A nanobody against a DUF488 family protein

The surface covered by the nanobody, on a DUF488 family protein from Muribaculaceae, was built from helices and loops and mixed aromatic side chains with charged ones. All structures and binding outcomes here came from computation, and none was measured.

Target sequence: MKIYTSYFGNAKALAKEGIKIVSIACWQPRFLSVPVVMSDVAPTPWMVKKASHQQYLDAYRQILSRLDPYEFIERLERTCGGSDVALCCYEKPDDFCHRHLLAQYLTQQTGVEIKEFVSTPPAPKKPEKIEPPSLFDDL

Starting binder sequence: QVQLVESGGGLVQSGDSLRLSCTASGRTSSLFVMGWYRQAPGKRRELVADIVRGGYTDYADSVKGRFTISRDNTKDTVYLQMNSLKPEDTAVYYCNARKYASDVDYWGKGTQVTVSS

This is the structural model for those sequences.
């Protein structure tokens, strides 16, 4: 089982590679069916809506301090049937997101390499024959 | 570098409806929470309703069942449908937006809502 980080906007690329989405978001996207949710590593509503950046970091360290990293990886494997997985939230790769803090913690504690998923660049194509992100997707 | 522009305020009578709109421009893709606050004269600014990128909503108790917040991410616009308006709803209504895990809030200039009895 390979473990990646990614974001919900990358769902089609993940599906193409057979990678299962595991949501670690506080709220699930309305326009994407997310079969697996790991809410114990999600930020709280207060963290997302009201906390300062430093308060967010401190609160997320507390969430991670209570996490058994080996149990979490075992739970991913058990829940996803041994498939490759992507730990997903909403933020694009260059934006701050707790998924990168979680990945760093898991790697530090277990030695498992976890990287942001990089899709193969699409083949050169005619303008806009690929479906846009779904008209109902949250961009 | 986000600008918020409200519209839809006005003078109405008790029991009437209004719909407020707020359109965001600039670097809007990072906005996670959008919402509406209001401030009546001599009172603190209070949350009316907010909505996150995933579509989940919160409301102040005083507006539950009467107000509905919605968000169109393709237009970078948040709406507040205000039904069964009361004189107590009289305030300046401000649009607010916030980036995920950020110290930076963005505010509109506000739109006046006045409800006469």
């Amino acid at each position: 089982m390979k473990i990646y980080t990614s974001y919900f906007g990358n769902a089609k690329a993940l599906a193409k590679e057979g990678i299962k989405i595991v949501s670690i978001a506080c709220w699930q996207p309305r326009f994407l069916s997310v079969p697996v949710v790991m809410s114990d590593v999600a930020p709280t509503p207060w963290m997302v809506k009201k906390a300062s950046h430093q308060q967010y970091l401190d609160a997320y360290r507390q969430i991670l301090s209570r996490l058994d990293p080996y149990e979490f990886i075992e739970r991913l494997e058990r829940t996803c049937g041994g498939s490759d997985v992507a730990l997903c939230c909403y933020e694009k790769p260059d934006d701050f997101c707790h998924r990168h803090l979680l990945a760093q913690y898991l790697t530090q504690q277990t030695g498992v390499e976890i990287k942001e998923f990089v899709s193969t660049p699409p083949a050169p194509k005619k303008p806009e024959k690929i479906e846009p992100p779904s008209l109902f997707d949250d961009l | 570098q986000v600008q918020l522009v409200e519209s839809g305020g006005g003078l109405v009578q008790s029991g009437d409806s209004l719909r407020l709109s707020c359109t965001a421009s600039g670097r809007t893709s990072s906005l996670f929470v959008m919402g509406w606050y209001r401030q009546a004269p001599g009172k603190r600014r209070e949350l009316v309703a907010d909505i996150v990128r995933g579509g989940y909503t919160d409301y102040a108790d005083s507006v539950k069942g009467r107000f509905t917040i919605s968000r169109d991410n393709t237009k970078d616009t948040v709406y507040l449908q205000m039904n069964s308006l009361k004189p107590e709803d009289t305030a300046v209504y401000y649009c607010n937006a916030r980036k995920y895990a950020s110290d930076v809030d963005y505010w509109g200039k506000g739109t006046q809502v006045t409800v006469s009895s």

Numbering is sequential along each chain and follows no antibody scheme. At the start, the binder's CDR1 and CDR2 lay against target Trp27, Val48, Lys49 and Tyr90, while CDR3 reached target Lys50, His53, Tyr56 and Phe96. Every trial edited the binder, starting from the best design so far, called the reference.

Trial 1. With p.Tyr100Ile in CDR3, the binder was predicted to be tighter than the starting design, and it became the reference. The tyrosine had packed against target Val48, Tyr56, Glu91 and Phe96 and hydrogen-bonded to target Tyr56 and His98. Isoleucine kept just the packing on Val48 and Tyr56, and binder Asp103 lost its packing on target Ser52 and His53. These losses did not explain the gain, though a compact hydrophobe may have fitted more comfortably.

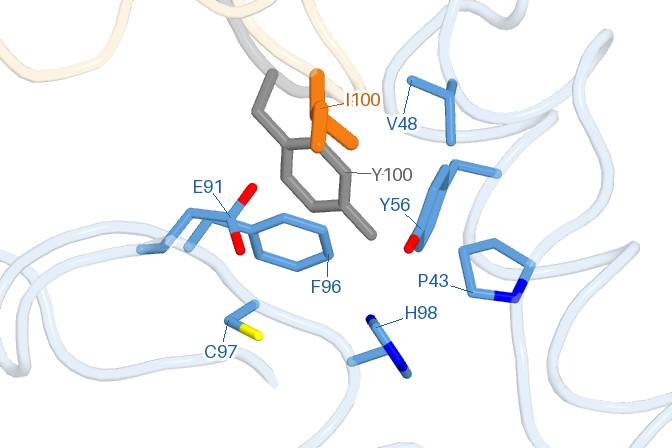
Close-up of p.Tyr100Ile near target Val48, Tyr56, Glu91 and Phe96, with the old side chain gray, the new one orange and target residues blue. These views use one predicted model apiece and draw its polar contacts as dashes; the description keeps to bonds found in a majority of the models.

Trial 2. The CDR2 edit p.Arg53Tyr likely left predicted complex formation unaffected, and the reference stood. Arginine had only grazed target Tyr90, whereas tyrosine packed against it. That added aromatic contact was apparently too little to matter.

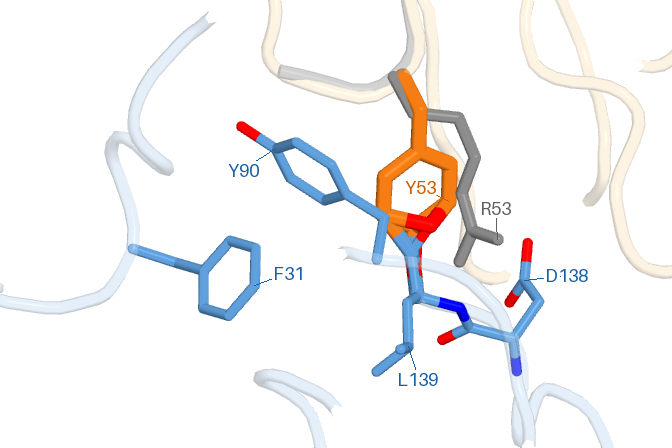
The p.Arg53Tyr edit near target Tyr90.

Trial 3. The CDR2 edit p.Gly55Arg left the nanobody a weaker binder in the model and was dropped. Glycine had scarcely reached target Arg30, and the new arginine packed against it. Binder Val52 gained target Lys49, but binder Phe32 left target Trp27. Bringing positive side chains together without a compensating acid may have been costly.

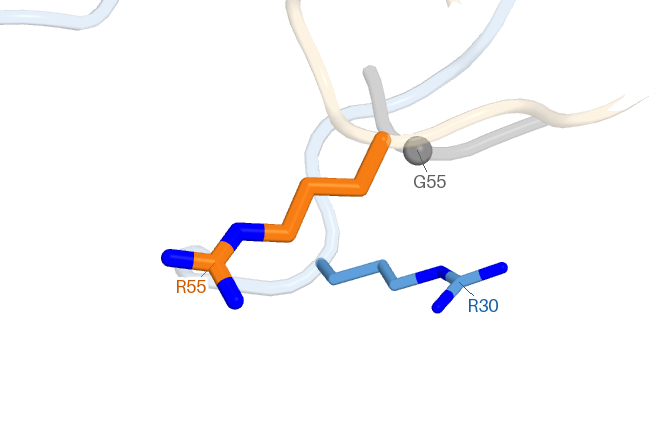
The p.Gly55Arg edit beside target Arg30.

Trial 4. The likely effect of p.Gly55Arg with p.Tyr56Phe, both in CDR2, was weaker predicted binding, so neither was kept. In a shifted pose, binder Arg55 only brushed target Arg30 and Asp138, while Phe56 added target Tyr90 to the tyrosine's packing on Trp27. Binder Tyr37 gained a hydrogen bond to target Lys50, and binder Phe32 again left Trp27. Removing the hydroxyl thus failed to rescue the arginine.

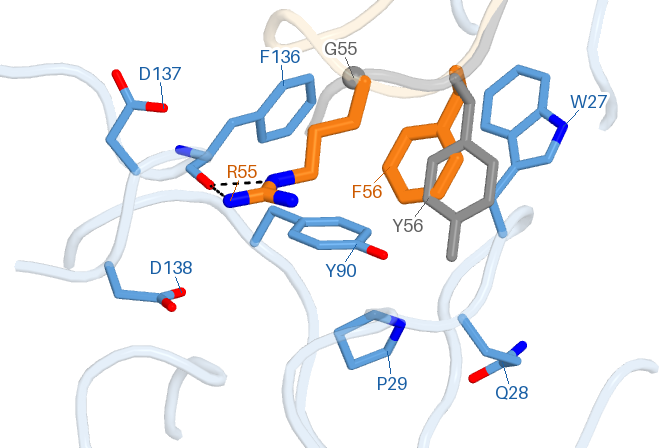
The p.Gly55Arg and p.Tyr56Phe edits near target Trp27, Tyr90 and Asp138, with the old binder laid onto the new pose.

Trial 5. Consider p.Phe32Val in CDR1 with p.Ile100Tyr in CDR3, which tended to worsen modelled binding and were discarded. Valine held target Val48 but lacked the phenylalanine's reach to Trp27 and Tyr90. Binder Tyr100 recovered its broad contacts, and binder Arg53 formed a salt bridge with target Glu91. Since reversing trial 1 could itself account for a decline, the valine's share was unclear.

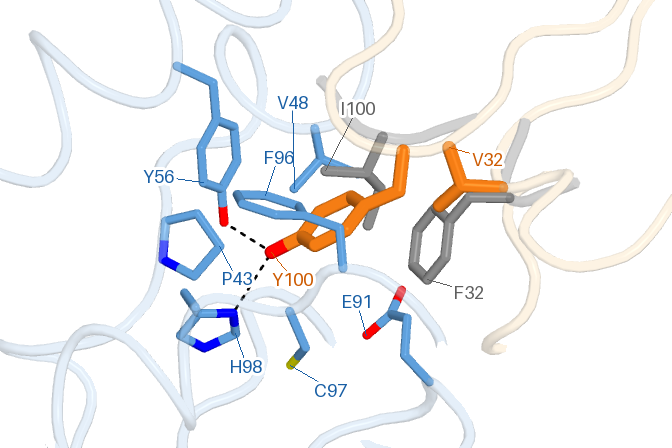
The p.Phe32Val and p.Ile100Tyr edits near target Val48, Tyr56, Glu91 and Phe96.

Trial 6. With p.Tyr56Leu in CDR2, the binder was predicted to be looser than the reference, which stayed. Leucine packed on target Trp27 as tyrosine had, and binder Val52 gained target Lys49. No lost contact explained the decline, although leucine offers an indole less flat surface than a ring does.

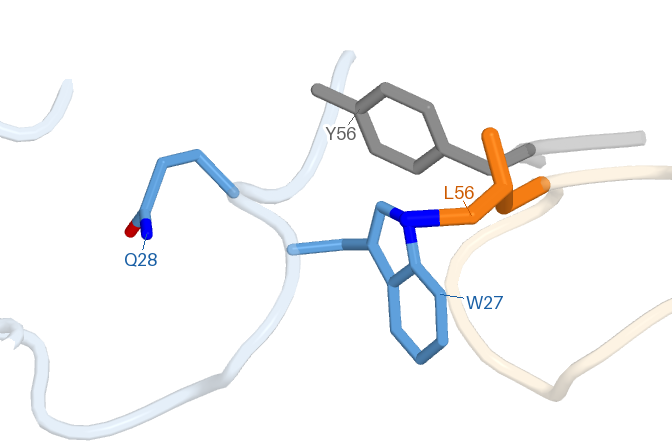
The p.Tyr56Leu edit near target Trp27 and Gln28.

Trial 7. Together, p.Phe32Tyr in CDR1 and p.Ser102Thr in CDR3 likely made no difference to predicted complex formation, and were not adopted. Binder Tyr32 retained the phenylalanine's packing on target Trp27, Val48 and Tyr90 and added Glu91. Threonine, like serine, only skimmed target Ala51, Ser52 and His53. Both conservative changes largely preserved the existing contacts.

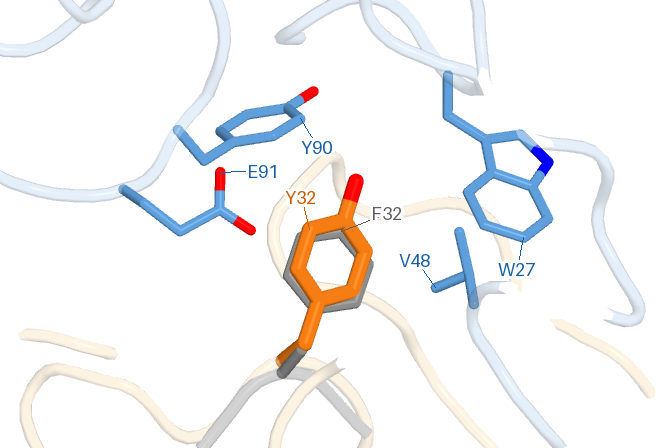
The p.Phe32Tyr edit among target Trp27, Val48, Tyr90 and Glu91.

Trial 8. Combining p.Arg53Tyr and p.Gly55Arg made the nanobody a far stronger binder in the model, and this design became the reference. Both positions had been marginal contacts. In a shifted pose, Tyr53 packed among target Trp27, Val48, Tyr90 and Glu91 and hydrogen-bonded to Glu91. Arg55 still faced the like charge of target Arg30, but also packed on Leu139 and formed a salt bridge with Asp138. Binder Phe32 moved from Trp27, Val48 and Tyr90 to target Asp95, to which binder Ser30 now hydrogen-bonded. Neither edit had helped alone, suggesting that together they supported a pose in which the tyrosine took over the aromatic patch and the arginine found an acid.

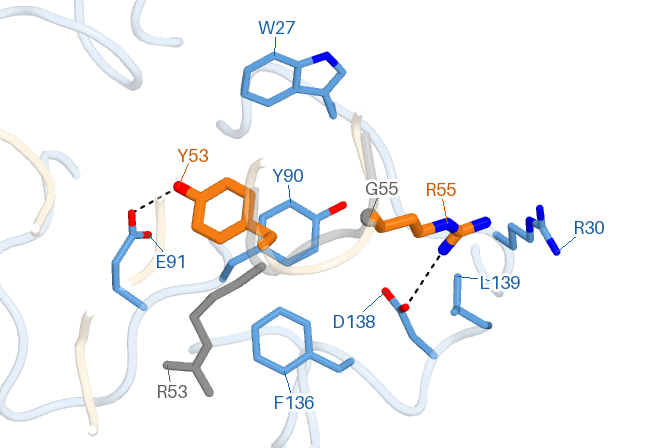
The p.Arg53Tyr and p.Gly55Arg edits near target Trp27, Arg30, Tyr90, Glu91 and Asp138, with the old binder laid onto the new pose.

Trial 9. The likely effect of p.Asp50His in CDR2 with p.Asp103Gly in CDR3 was much weaker predicted binding, and both were rejected. Binder Asp50 had formed a salt bridge with target Lys49, and binder Asp103 a hydrogen bond to the backbone of target His53. The variant could not be placed reliably. Losing either carboxylate, or both, may have been responsible.

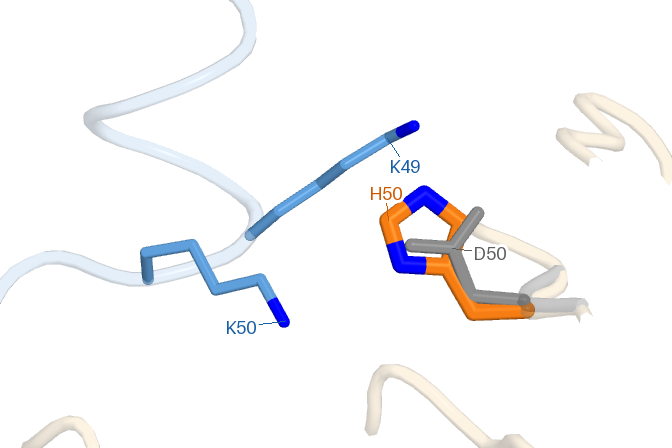
The p.Asp50His edit near target Lys49 and Lys50, with the variant laid onto the earlier design's pose.

Trial 10. Consider p.Tyr56Arg in CDR2 with p.Asp103Val in CDR3, which sharply worsened modelled binding and were dropped. In the reference, binder Tyr56 packed on target Trp27 and Tyr90 and hydrogen-bonded to Tyr90 and the Gln28 backbone. Arginine replaced that ring with a flexible cation, and valine could not reproduce the aspartate's bond to target His53. No dependable pose emerged, and the edits' effects could not be separated.

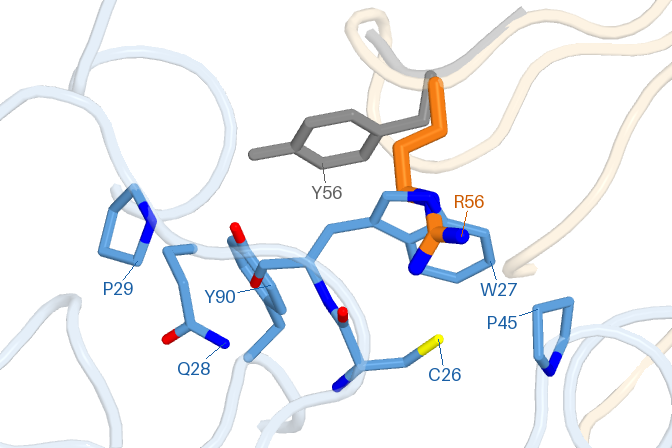
The p.Tyr56Arg edit near target Trp27, Gln28 and Tyr90, with the variant laid onto the earlier design's pose.

Trial 11. With p.Tyr53Val in CDR2, the binder was predicted to be far looser than the reference, which stood. Valine kept target Tyr90 but lost Trp27, Val48 and Glu91. The pose shifted, taking binder Ser30 and Phe32 off target Asp95 and breaking the bond from binder Tyr56 to target Gln28. A short side chain apparently could not span the patch.

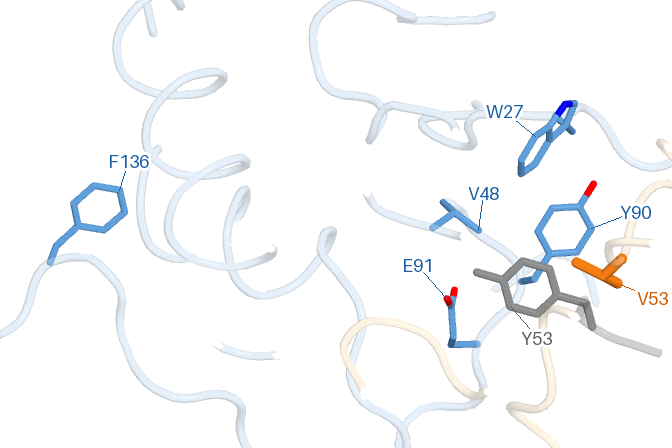
The p.Tyr53Val edit near target Trp27, Val48, Tyr90 and Glu91.

Trial 12. The pair p.Val33Gln in CDR1 and p.Val52Asp in CDR2 strongly disfavored complex formation in the prediction and was discarded. Both valines had packed on target Lys49, and Val52 also on target Trp27. The model found no convincing arrangement for the variant. Polar groups may have suited the indole and the lysine's hydrocarbon stem poorly, but neither edit was tested alone.

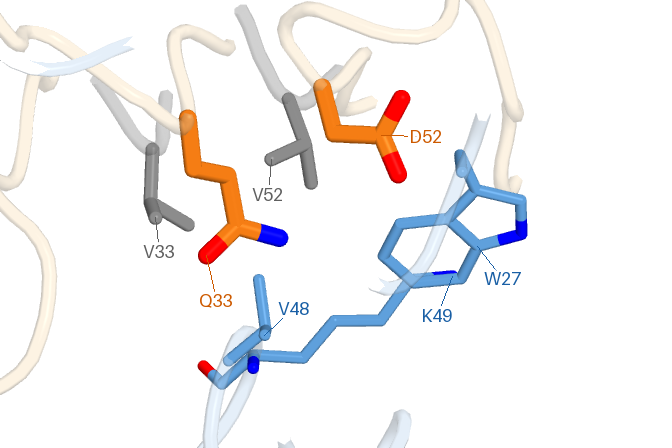
The p.Val33Gln and p.Val52Asp edits near target Trp27, Val48 and Lys49.

Trial 13. The CDR2 edit p.Tyr56Asp left the nanobody a far weaker binder in the model and was not kept. Aspartate packed on and hydrogen-bonded to target Trp27 and formed a salt bridge with Lys49, but gave up Tyr90 and Gln28. As the pose shifted, binder Val33 and Asp50 lost their packing on Lys49. The new polar contacts evidently did not repay the loss of the ring.

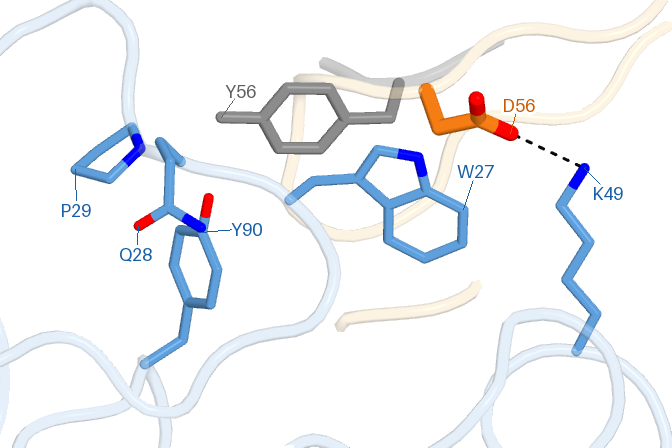
The p.Tyr56Asp edit near target Trp27, Gln28, Lys49 and Tyr90.

Trial 14. The likely effect of p.Gly54Ser with p.Tyr56Leu, both in CDR2, was much weaker predicted binding, and the reference remained. Glycine had brushed target Phe136, while serine made no lasting contact. Leucine packed on target Trp27 and Lys49 but lost Tyr90 and the tyrosine's hydrogen bonds. Binder Tyr53 also lost packing on target Glu91. The result agreed with trial 6, though serine may have contributed.

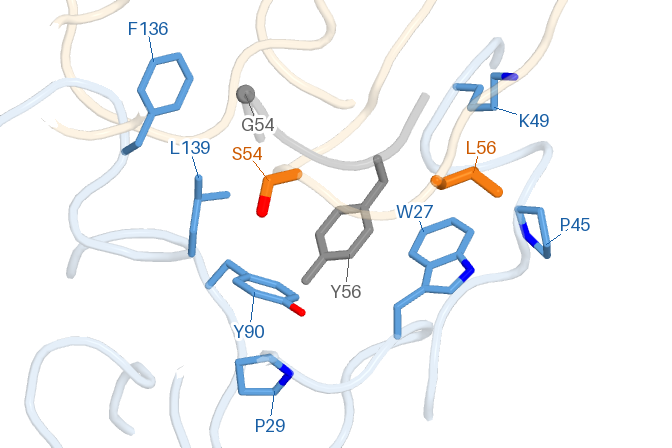
The p.Gly54Ser and p.Tyr56Leu edits near target Trp27, Lys49, Tyr90 and Phe136.

Trial 15. Consider p.Ser30Pro in CDR1, which tended to worsen modelled binding and was set aside. Serine had hydrogen-bonded to target Asp95, which proline hardly touched, and binder Ile100 lost packing on target Glu91. Proline has no hydrogen-bond donor and restricts the backbone, either of which could explain the decline.

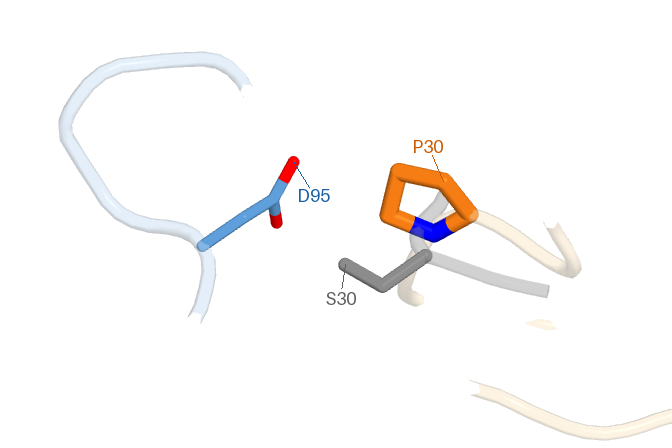
The p.Ser30Pro edit beside target Asp95.

Trial 16. With p.Tyr53Met in CDR2, the binder was predicted to be far looser than the reference, which was retained. Methionine reached target Trp27 and Tyr90 but lost Val48 and Glu91, including the hydrogen bond. Packing also lapsed between binder Phe32 and target Asp95, and between binder Tyr56 and target Tyr90. Hydrophobic length seemed no substitute for a hydroxyl-bearing ring.

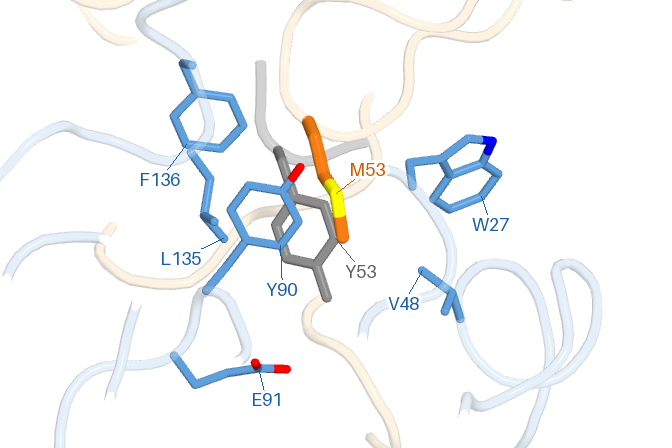
The p.Tyr53Met edit near target Trp27, Val48, Tyr90 and Glu91.

Trial 17. Together, p.Ser30Ala in CDR1 and p.Tyr53Arg in CDR2 strongly disfavored predicted complex formation and were rejected. Alanine packed on target Asp95 without the serine's hydrogen bond, and arginine kept only target Tyr90. The pose shifted, and binder Phe32 returned to target Val48 and Tyr90. This echoed the other replacements of Tyr53, although the alanine's share was unknown.

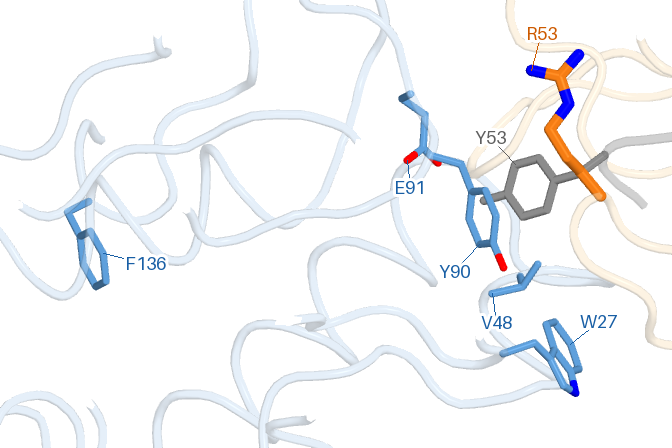
The p.Tyr53Arg edit near target Trp27, Val48, Tyr90 and Glu91.

The best design was that of trial 8, carrying p.Arg53Tyr, p.Gly55Arg and p.Tyr100Ile. It had a confidently modelled interface and was predicted to bind far better than the starting design.

Final binder sequence: QVQLVESGGGLVQSGDSLRLSCTASGRTSSLFVMGWYRQAPGKRRELVADIVYGRYTDYADSVKGRFTISRDNTKDTVYLQMNSLKPEDTAVYYCNARKIASDVDYWGKGTQVTVSS

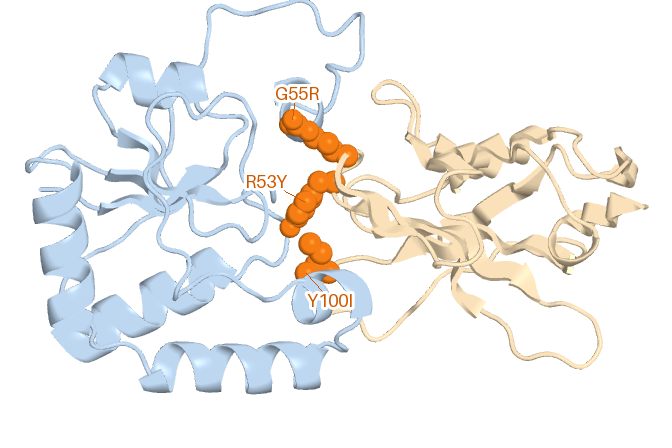
The whole final complex, with the target pale blue, the binder pale orange and side chains that differ from the start as orange spheres.

Against this target, the predictions favored tyrosines at binder positions 53 and 56, packing on target Trp27 and Tyr90 and hydrogen-bonding to Glu91, Tyr90 and the Gln28 backbone. They favored arginine at binder position 55, paired with target Asp138, but only alongside Tyr53. Isoleucine was preferred to tyrosine at binder position 100, against target Val48 and Tyr56, and serine to proline at binder position 30, facing target Asp95.

On the less direct evidence of paired edits, the predictions also favored keeping binder Val33, Val52 and Asp50 around target Lys49, and binder Asp103 at the target His53 backbone. The changes to avoid were non-aromatic replacements for either CDR2 tyrosine, polar replacements for the two valines together, and an arginine facing target Arg30 without an acidic partner.